# A minibinder for a VapC ribonuclease

A tryptophan sat at one side of the binding site, amid a stretch of mostly nonpolar helical surface bordered by charged side chains. It belonged to the target, a VapC toxin family PIN domain ribonuclease from a Candidatus Verstraetearchaeota archaeon.

Target sequence: MRRVVVDSSVIVKWAIPEDFSENAVKILRDMGLGVVSLYAPTLALSEVSNVLWKYVLKGFLTSDQAKKAIDLISSIDVSYVKEDWRQLEDALAIALDESISVYDALYVVLAKELNAELVTADEKLYQYAKKRVNAFFISSYR

Starting binder, 84 residues: MSEVEEKLKEAIVEYIFEVYPELKEKGVTKEDLEKFVDFFWDVPIFVYLRGGKTPEEIEENIEELKKKLGEYVLALFLIWLRKR

Predicted complex (target, then binder):
């Protein structure tokens, strides 16, 4: 069974229509079939919620629609991994070396520790992550 | 729910059984899938995929819509089954 780390850019697409929503659904089907196990750092929970909040503020969603999106996302069996200080130390080292945020580096650290693929719809994260782990932009997910 | 939306729901359920017939072998009924579709009907992605279309436009595009929505429902239903 393949291990796949996903970020908030992928997770949001399961409930909110965006570019590459069909690619994101393919990941869910693979999970449902037992082909992949999905992982994310617990940071992703806050990131997804913040995206939904922004969409409500911009008028793209009502508050009720954002609640329904969270209900759907929470029903999906992603393993949310709580970070520890050793992982954060590694993430800080990567962040300083690559000039990226610690938040982005944490996804790379998790993928490395799990021997997992990293799938993202964030081009910036993809460009940094592919140097260190088996990373794919979402359109290349197989 | 409009008559066209009920037709689309039925098409979605039929599509799922067509592409994944093992569900019937596992004892999944048409009613099970209909209840599941009803539960997620108002999630933003489902609303978006069928929204902005007149009843006539939905009917004209029903084959495309049933595939797109059917793949979402199937993916979610498989996840739900694994939890059980």

All structures and outcomes described here were computed, with each predicted complex scored at its interface, and none was measured.

The binder's third helix lay across target A15 to P17 and L61 to L72. Its fourth ran from the tryptophan, target W14, past L28 and R29 toward L33. Replacements always refer to the binder, and each mutant was compared with the baseline, the best design up to that point.

## The two contact helices

The first mutant was E71L/Y72N/L74Q/A75R. Binder E71 had formed a salt bridge with target R29, Y72 had rested on target W14 and V25, L74 had grazed R29, and A75 had sat against L28 and R29. The mutant was far inferior by the score, and no reliable pose emerged. Removing an acid and adding an arginine beside target R29 may have caused repulsion, though no single replacement could be blamed.

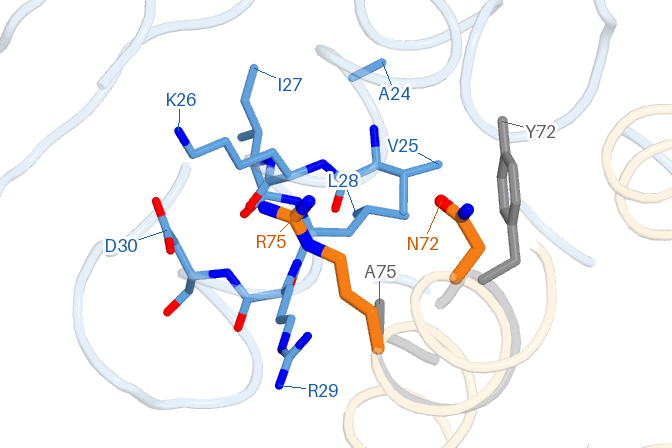
A75R and Y72N laid onto the earlier pose near target V25, L28 and R29, with old side chains gray, new ones orange and target residues blue. In every panel, a dashed line is a polar contact in that particular model; the description keeps to bonds found in a majority of the models.

V43S/P44V altered the third helix, where V43 had touched target A15 and L72, and P44 had touched I16, L61 and Q65. The pair was predicted to strengthen binding and became the baseline. S43 now met target K68 and V44 met L72, while binder I45 lost its backbone hydrogen bond to target A15. Removing the proline may have let the helix settle differently.

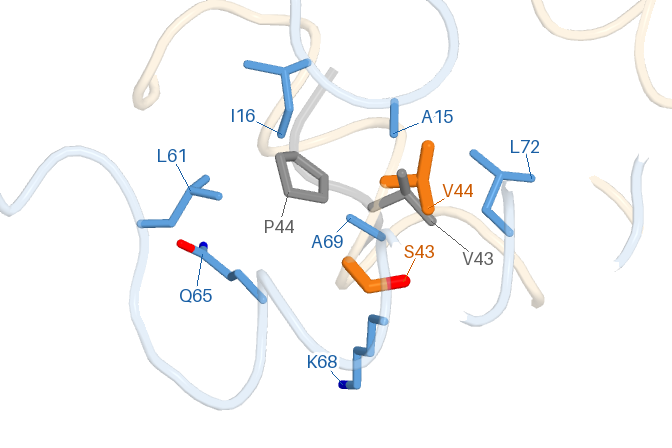
V43S and P44V among target A15, I16, Q65, K68 and L72.

In L74Y/A75W, aromatic rings replaced the leucine that skimmed target R29 and the alanine against L28 and R29. Binding was predicted to be much worse, and the complex could not be modelled with confidence. The rings probably needed more room than this close approach allowed.

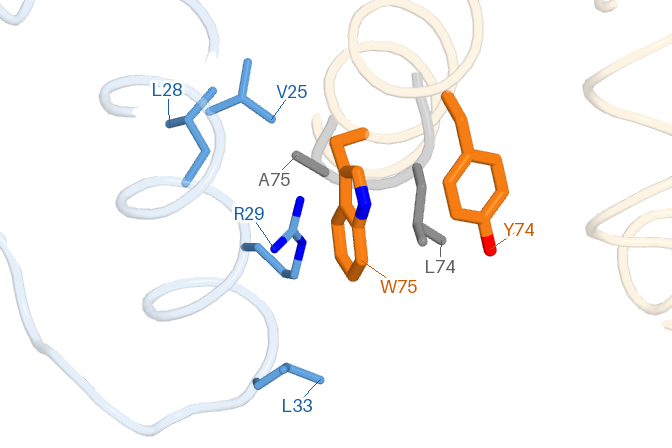
L74Y and A75W beside target V25, L28, R29 and L33.

## The third helix against target K68 and L72

S43H replaced the serine that touched target K68. The score was essentially unchanged, and the baseline stayed. The histidine reached target L72, but binder V44 lost that contact and Y72 lost its packing on target W14 and V25, so gains and losses may have cancelled.

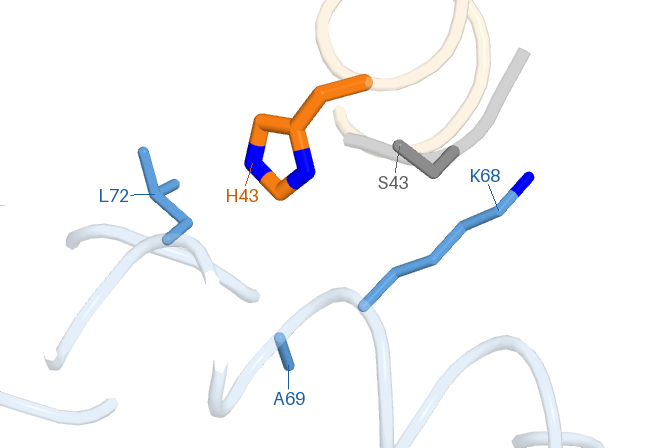
S43H near target K68, A69 and L72.

S43H/V47L paired the same replacement with one at V47, which had lain against target L61 and Q65. This mutant was predicted to bind better and was carried forward. H43 again met target L72, while L47 spread over Q65, K68, A69 and L72. Since histidine alone had made little difference, the longer reach of leucine probably supplied the gain, at least alongside H43.

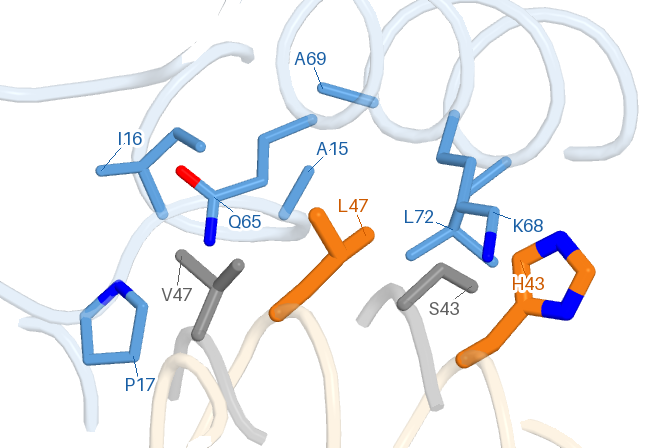
S43H and V47L with target Q65, K68, A69 and L72.

## Around target W14 and L28

Y72H changed a tyrosine that, in this baseline, hydrogen-bonded to the backbone of target W14. The replacement was expected to help and was kept. Histidine preserved the bond and also packed against target W14 and V25, while binder L47 shifted from target K68 toward P17 and L61. The smaller ring apparently fitted more closely while still offering a polar group.

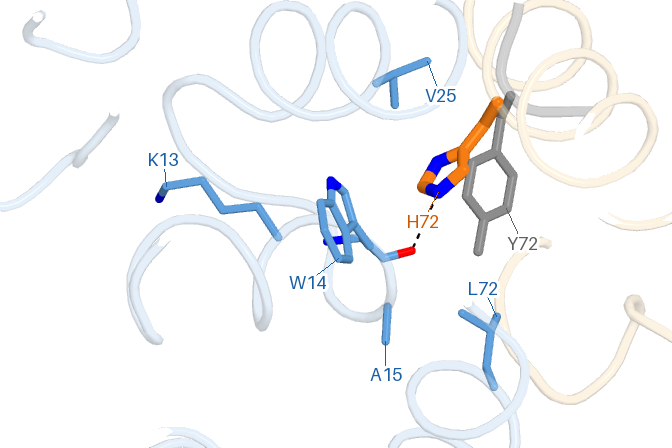
Y72H beside target W14, A15 and V25.

L76H put another histidine nearby, in place of a leucine nestled among target L28, L72 and I76. It was predicted to weaken binding. H76 bonded to the backbone of target W14 and packed on that residue, but it lost target I76, and binder H72 lost its own packing on W14. A hydrogen bond was probably poor compensation for placing a polar ring in a greasy pocket.

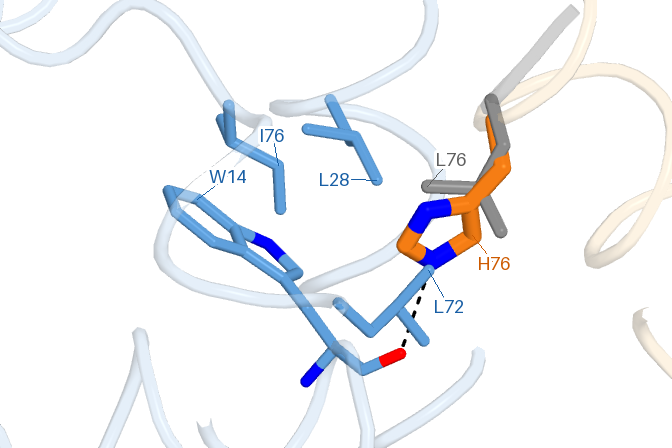
L76H among target W14, L28, L72 and I76.

F39R/I79V combined a position with no persistent target contact, F39, with one that touched target L28, I79. The mutant was superior by the score and became the baseline. R39 made no steady contact either, and V79 kept L28. Elsewhere, binder V44 gained target P17 and L47 gained I16. A small change in seating was plausible, but the local contacts did not explain the gain.

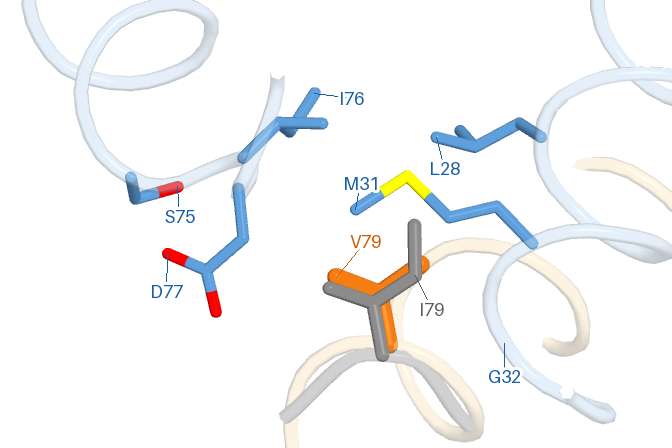
I79V near target L28, M31 and I76.

A75L enlarged only the alanine facing target L28 and R29. It was expected to hurt badly, and the binder had no dependable pose. This isolated position 75: even a nonpolar side chain seemed too large there, which could also account for the earlier results with arginine and tryptophan.

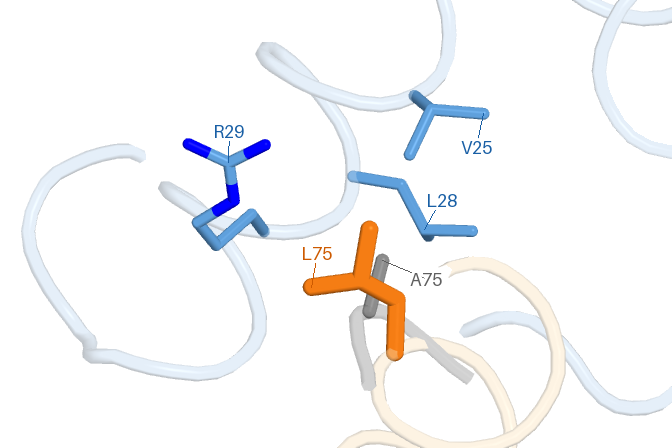
A75L facing target V25, L28 and R29.

## The third helix and the loop beyond it

The next mutant was F40L/D42E/F46I/G51D. Binder F40 had packed on target L72, D42 and F46 had only brushed target K68 and Q65 respectively, and G51 had no lasting contact. The set was predicted to bind better and was adopted. E42 now lay against target K68, L40 scarcely reached L72, and I46 and D51 made no steady contact. Binder H43 gained a hydrogen bond to target D71, V44 reached A15, and R50 bonded to the backbone of P17. These indirect gains may have mattered, but credit could not be divided among the replacements.

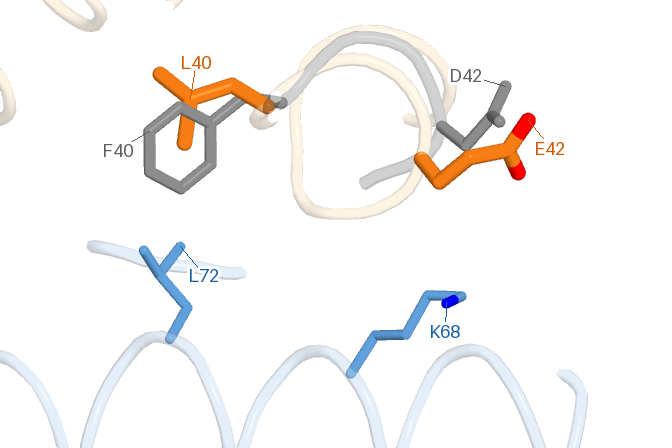
F40L and D42E near target K68 and L72.

V44Y/A75L enlarged the valine on target A15 and P17 along with the alanine on L28 and R29. The mutant was far inferior by the score and yielded no trustworthy pose. A75L had done the same by itself, so little could be learned about tyrosine at 44.

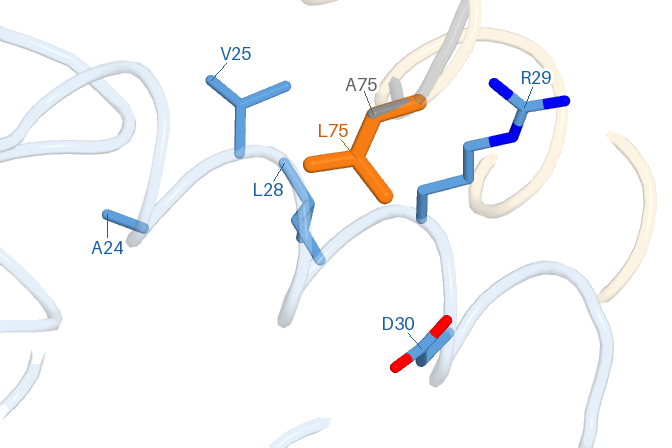
A75L laid onto the earlier pose beside target V25, L28 and R29.

In H43Y/R82H, the outgoing histidine had touched target K68 and L72 and bonded to D71, and the arginine had rested on G32. Predicted binding was about the same, leaving the baseline in place. Y43 retained K68 and the bond to D71, though not L72, and H82 still covered G32. The new side chains seemed to do much the same work as the old.

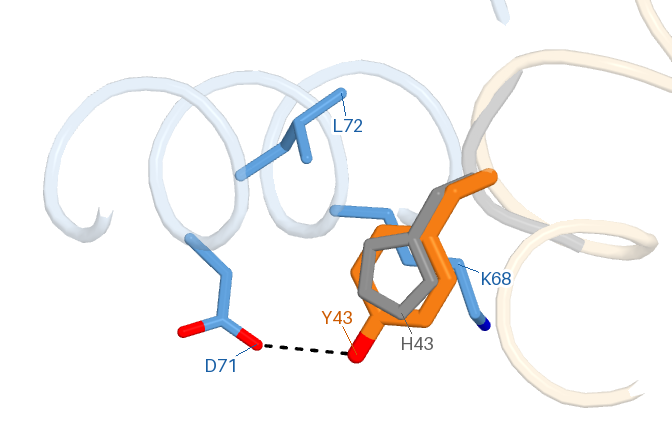
H43Y with target K68, D71 and L72.

L40F/R50F restored phenylalanine where leucine had grazed target L72, and replaced the arginine bonded to the backbone of P17. The pair was predicted to weaken binding. Neither ring made steady contact with the target. Binder E42 gained a salt bridge to target K68, but H43 lost its bond to D71 and V44 left A15 and P17. The phenylalanine side chain cannot donate a hydrogen bond, so the loop may have lost a useful tether.

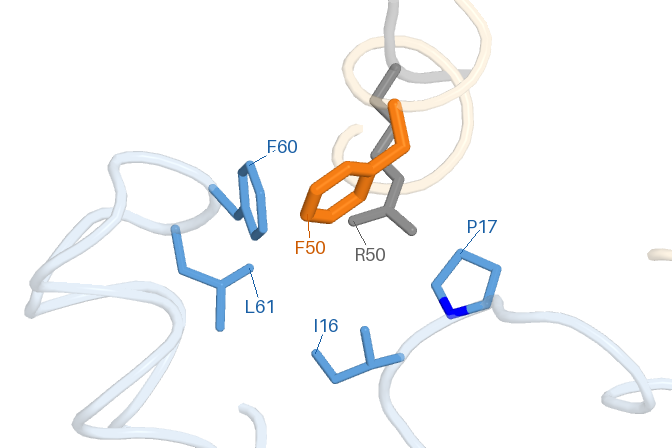
R50F near target I16, P17, F60 and L61, with the old binder laid onto the new pose.

## Both helices, from target P17 to D77

L47D/Y48F/K68F/L78V touched both helices. Binder L47 had covered target I16, P17, L61 and Q65, and Y48 had leaned on P17. Binder K68 had just reached target E22, and L78 had lain on G32 and L33. The mutant was predicted to bind far worse. F48, F68 and V78 all broadened their contacts. D47, however, gave up the leucine's packing and sat near the like charge of target D64, despite a salt bridge to target K68, and binder H43 lost its bond to D71. The aspartate was the likeliest cause, although it was not tested alone.

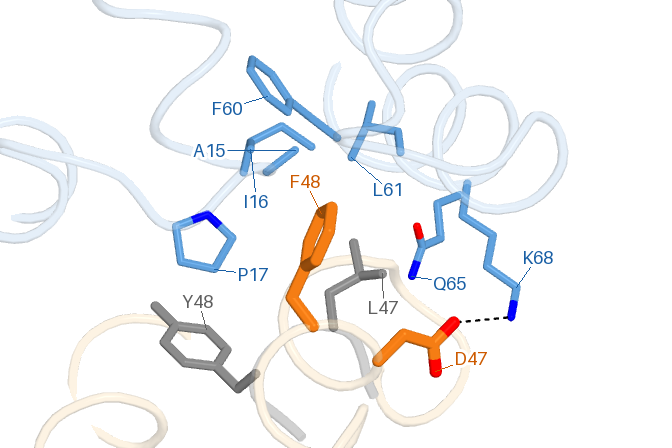
L47D and Y48F near target I16, P17, L61, Q65 and K68, with the old binder laid onto the new pose.

V44W/K83H replaced the valine on target A15 and P17, and the lysine that bonded to the backbone of target S75 and touched D77. It was expected to hurt greatly. H83 exchanged the S75 bond for one to D77, and W44 kept only A15. Binder E42, H43 and L47 also lost contacts, suggesting that the bulky indole had displaced the third helix, though K83H may have contributed.

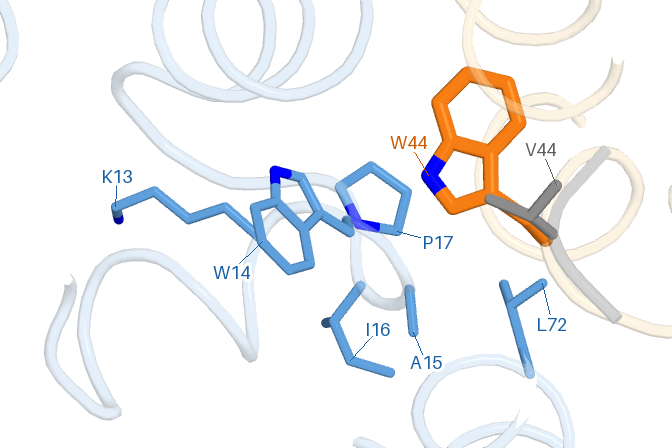
V44W beside target W14, A15, I16 and P17.

Y48W/L76V enlarged the ring on target P17 and shortened the leucine among target L28, L72 and I76. The mutant was inferior by the score. W48 kept P17 and added S21, but V76 hardly reached L28 and L72, and binder H72 lost its packing on target W14. An underfilled pocket was a reasonable explanation, with the tryptophan's share unknown.

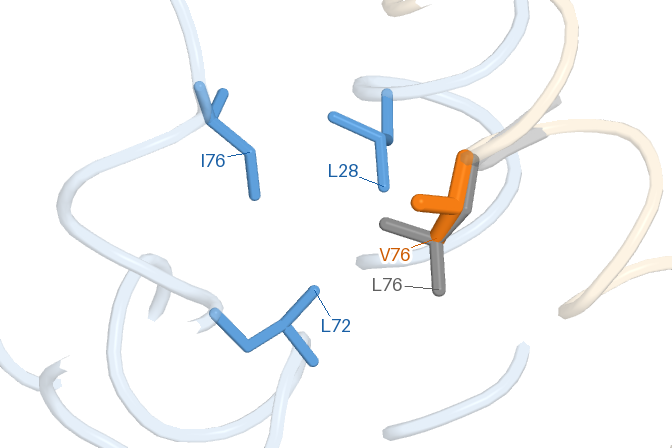
L76V facing target L28, L72 and I76.

## What the target asked of a binder

The best design was the baseline established by F40L/D42E/F46I/G51D. It also carried F39R, V43H, P44V, V47L, Y72H and I79V relative to the start. It was predicted to bind far better than the starting binder, and its interface was modelled with confidence.

Final binder: MSEVEEKLKEAIVEYIFEVYPELKEKGVTKEDLEKFVDRLWEHVIILYLRDGKTPEEIEENIEELKKKLGEHVLALFLVWLRKR

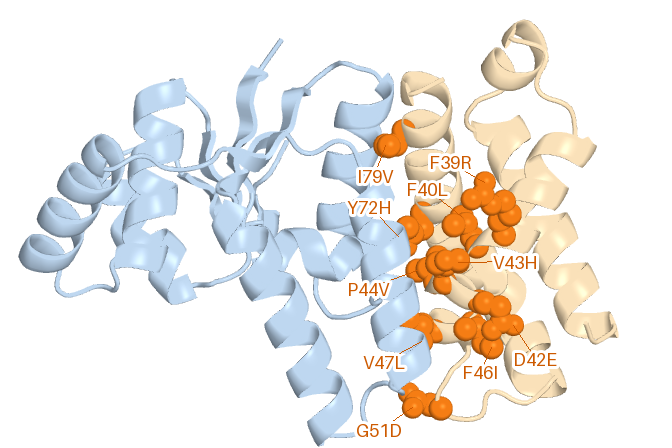
The final complex, with the target pale blue, the binder pale orange and side chains that differ from the start shown as orange spheres.

On the fourth helix, the predictions favored a small residue at 75 against target L28 and R29, leucine at 76 in the nonpolar pocket, and histidine at 72 to pack on target W14 and bond to its backbone. The best design also retained binder E71 opposite target R29 and K83 beside target S75, though neither was tested alone.

On the third helix, they favored leucine at 47 over target I16, P17 and L61, a compact valine at 44, and a ring at 43 able to hydrogen-bond to target D71. In the following loop, arginine at 50 supplied a bond to the backbone of target P17.

The predictions argued most clearly against bulk at 75 and a polar ring at 76. Less certainly, because other replacements came with them, they also disfavored large aromatics at 44, an acid at 47, phenylalanine at 50 and a shorter side chain at 76.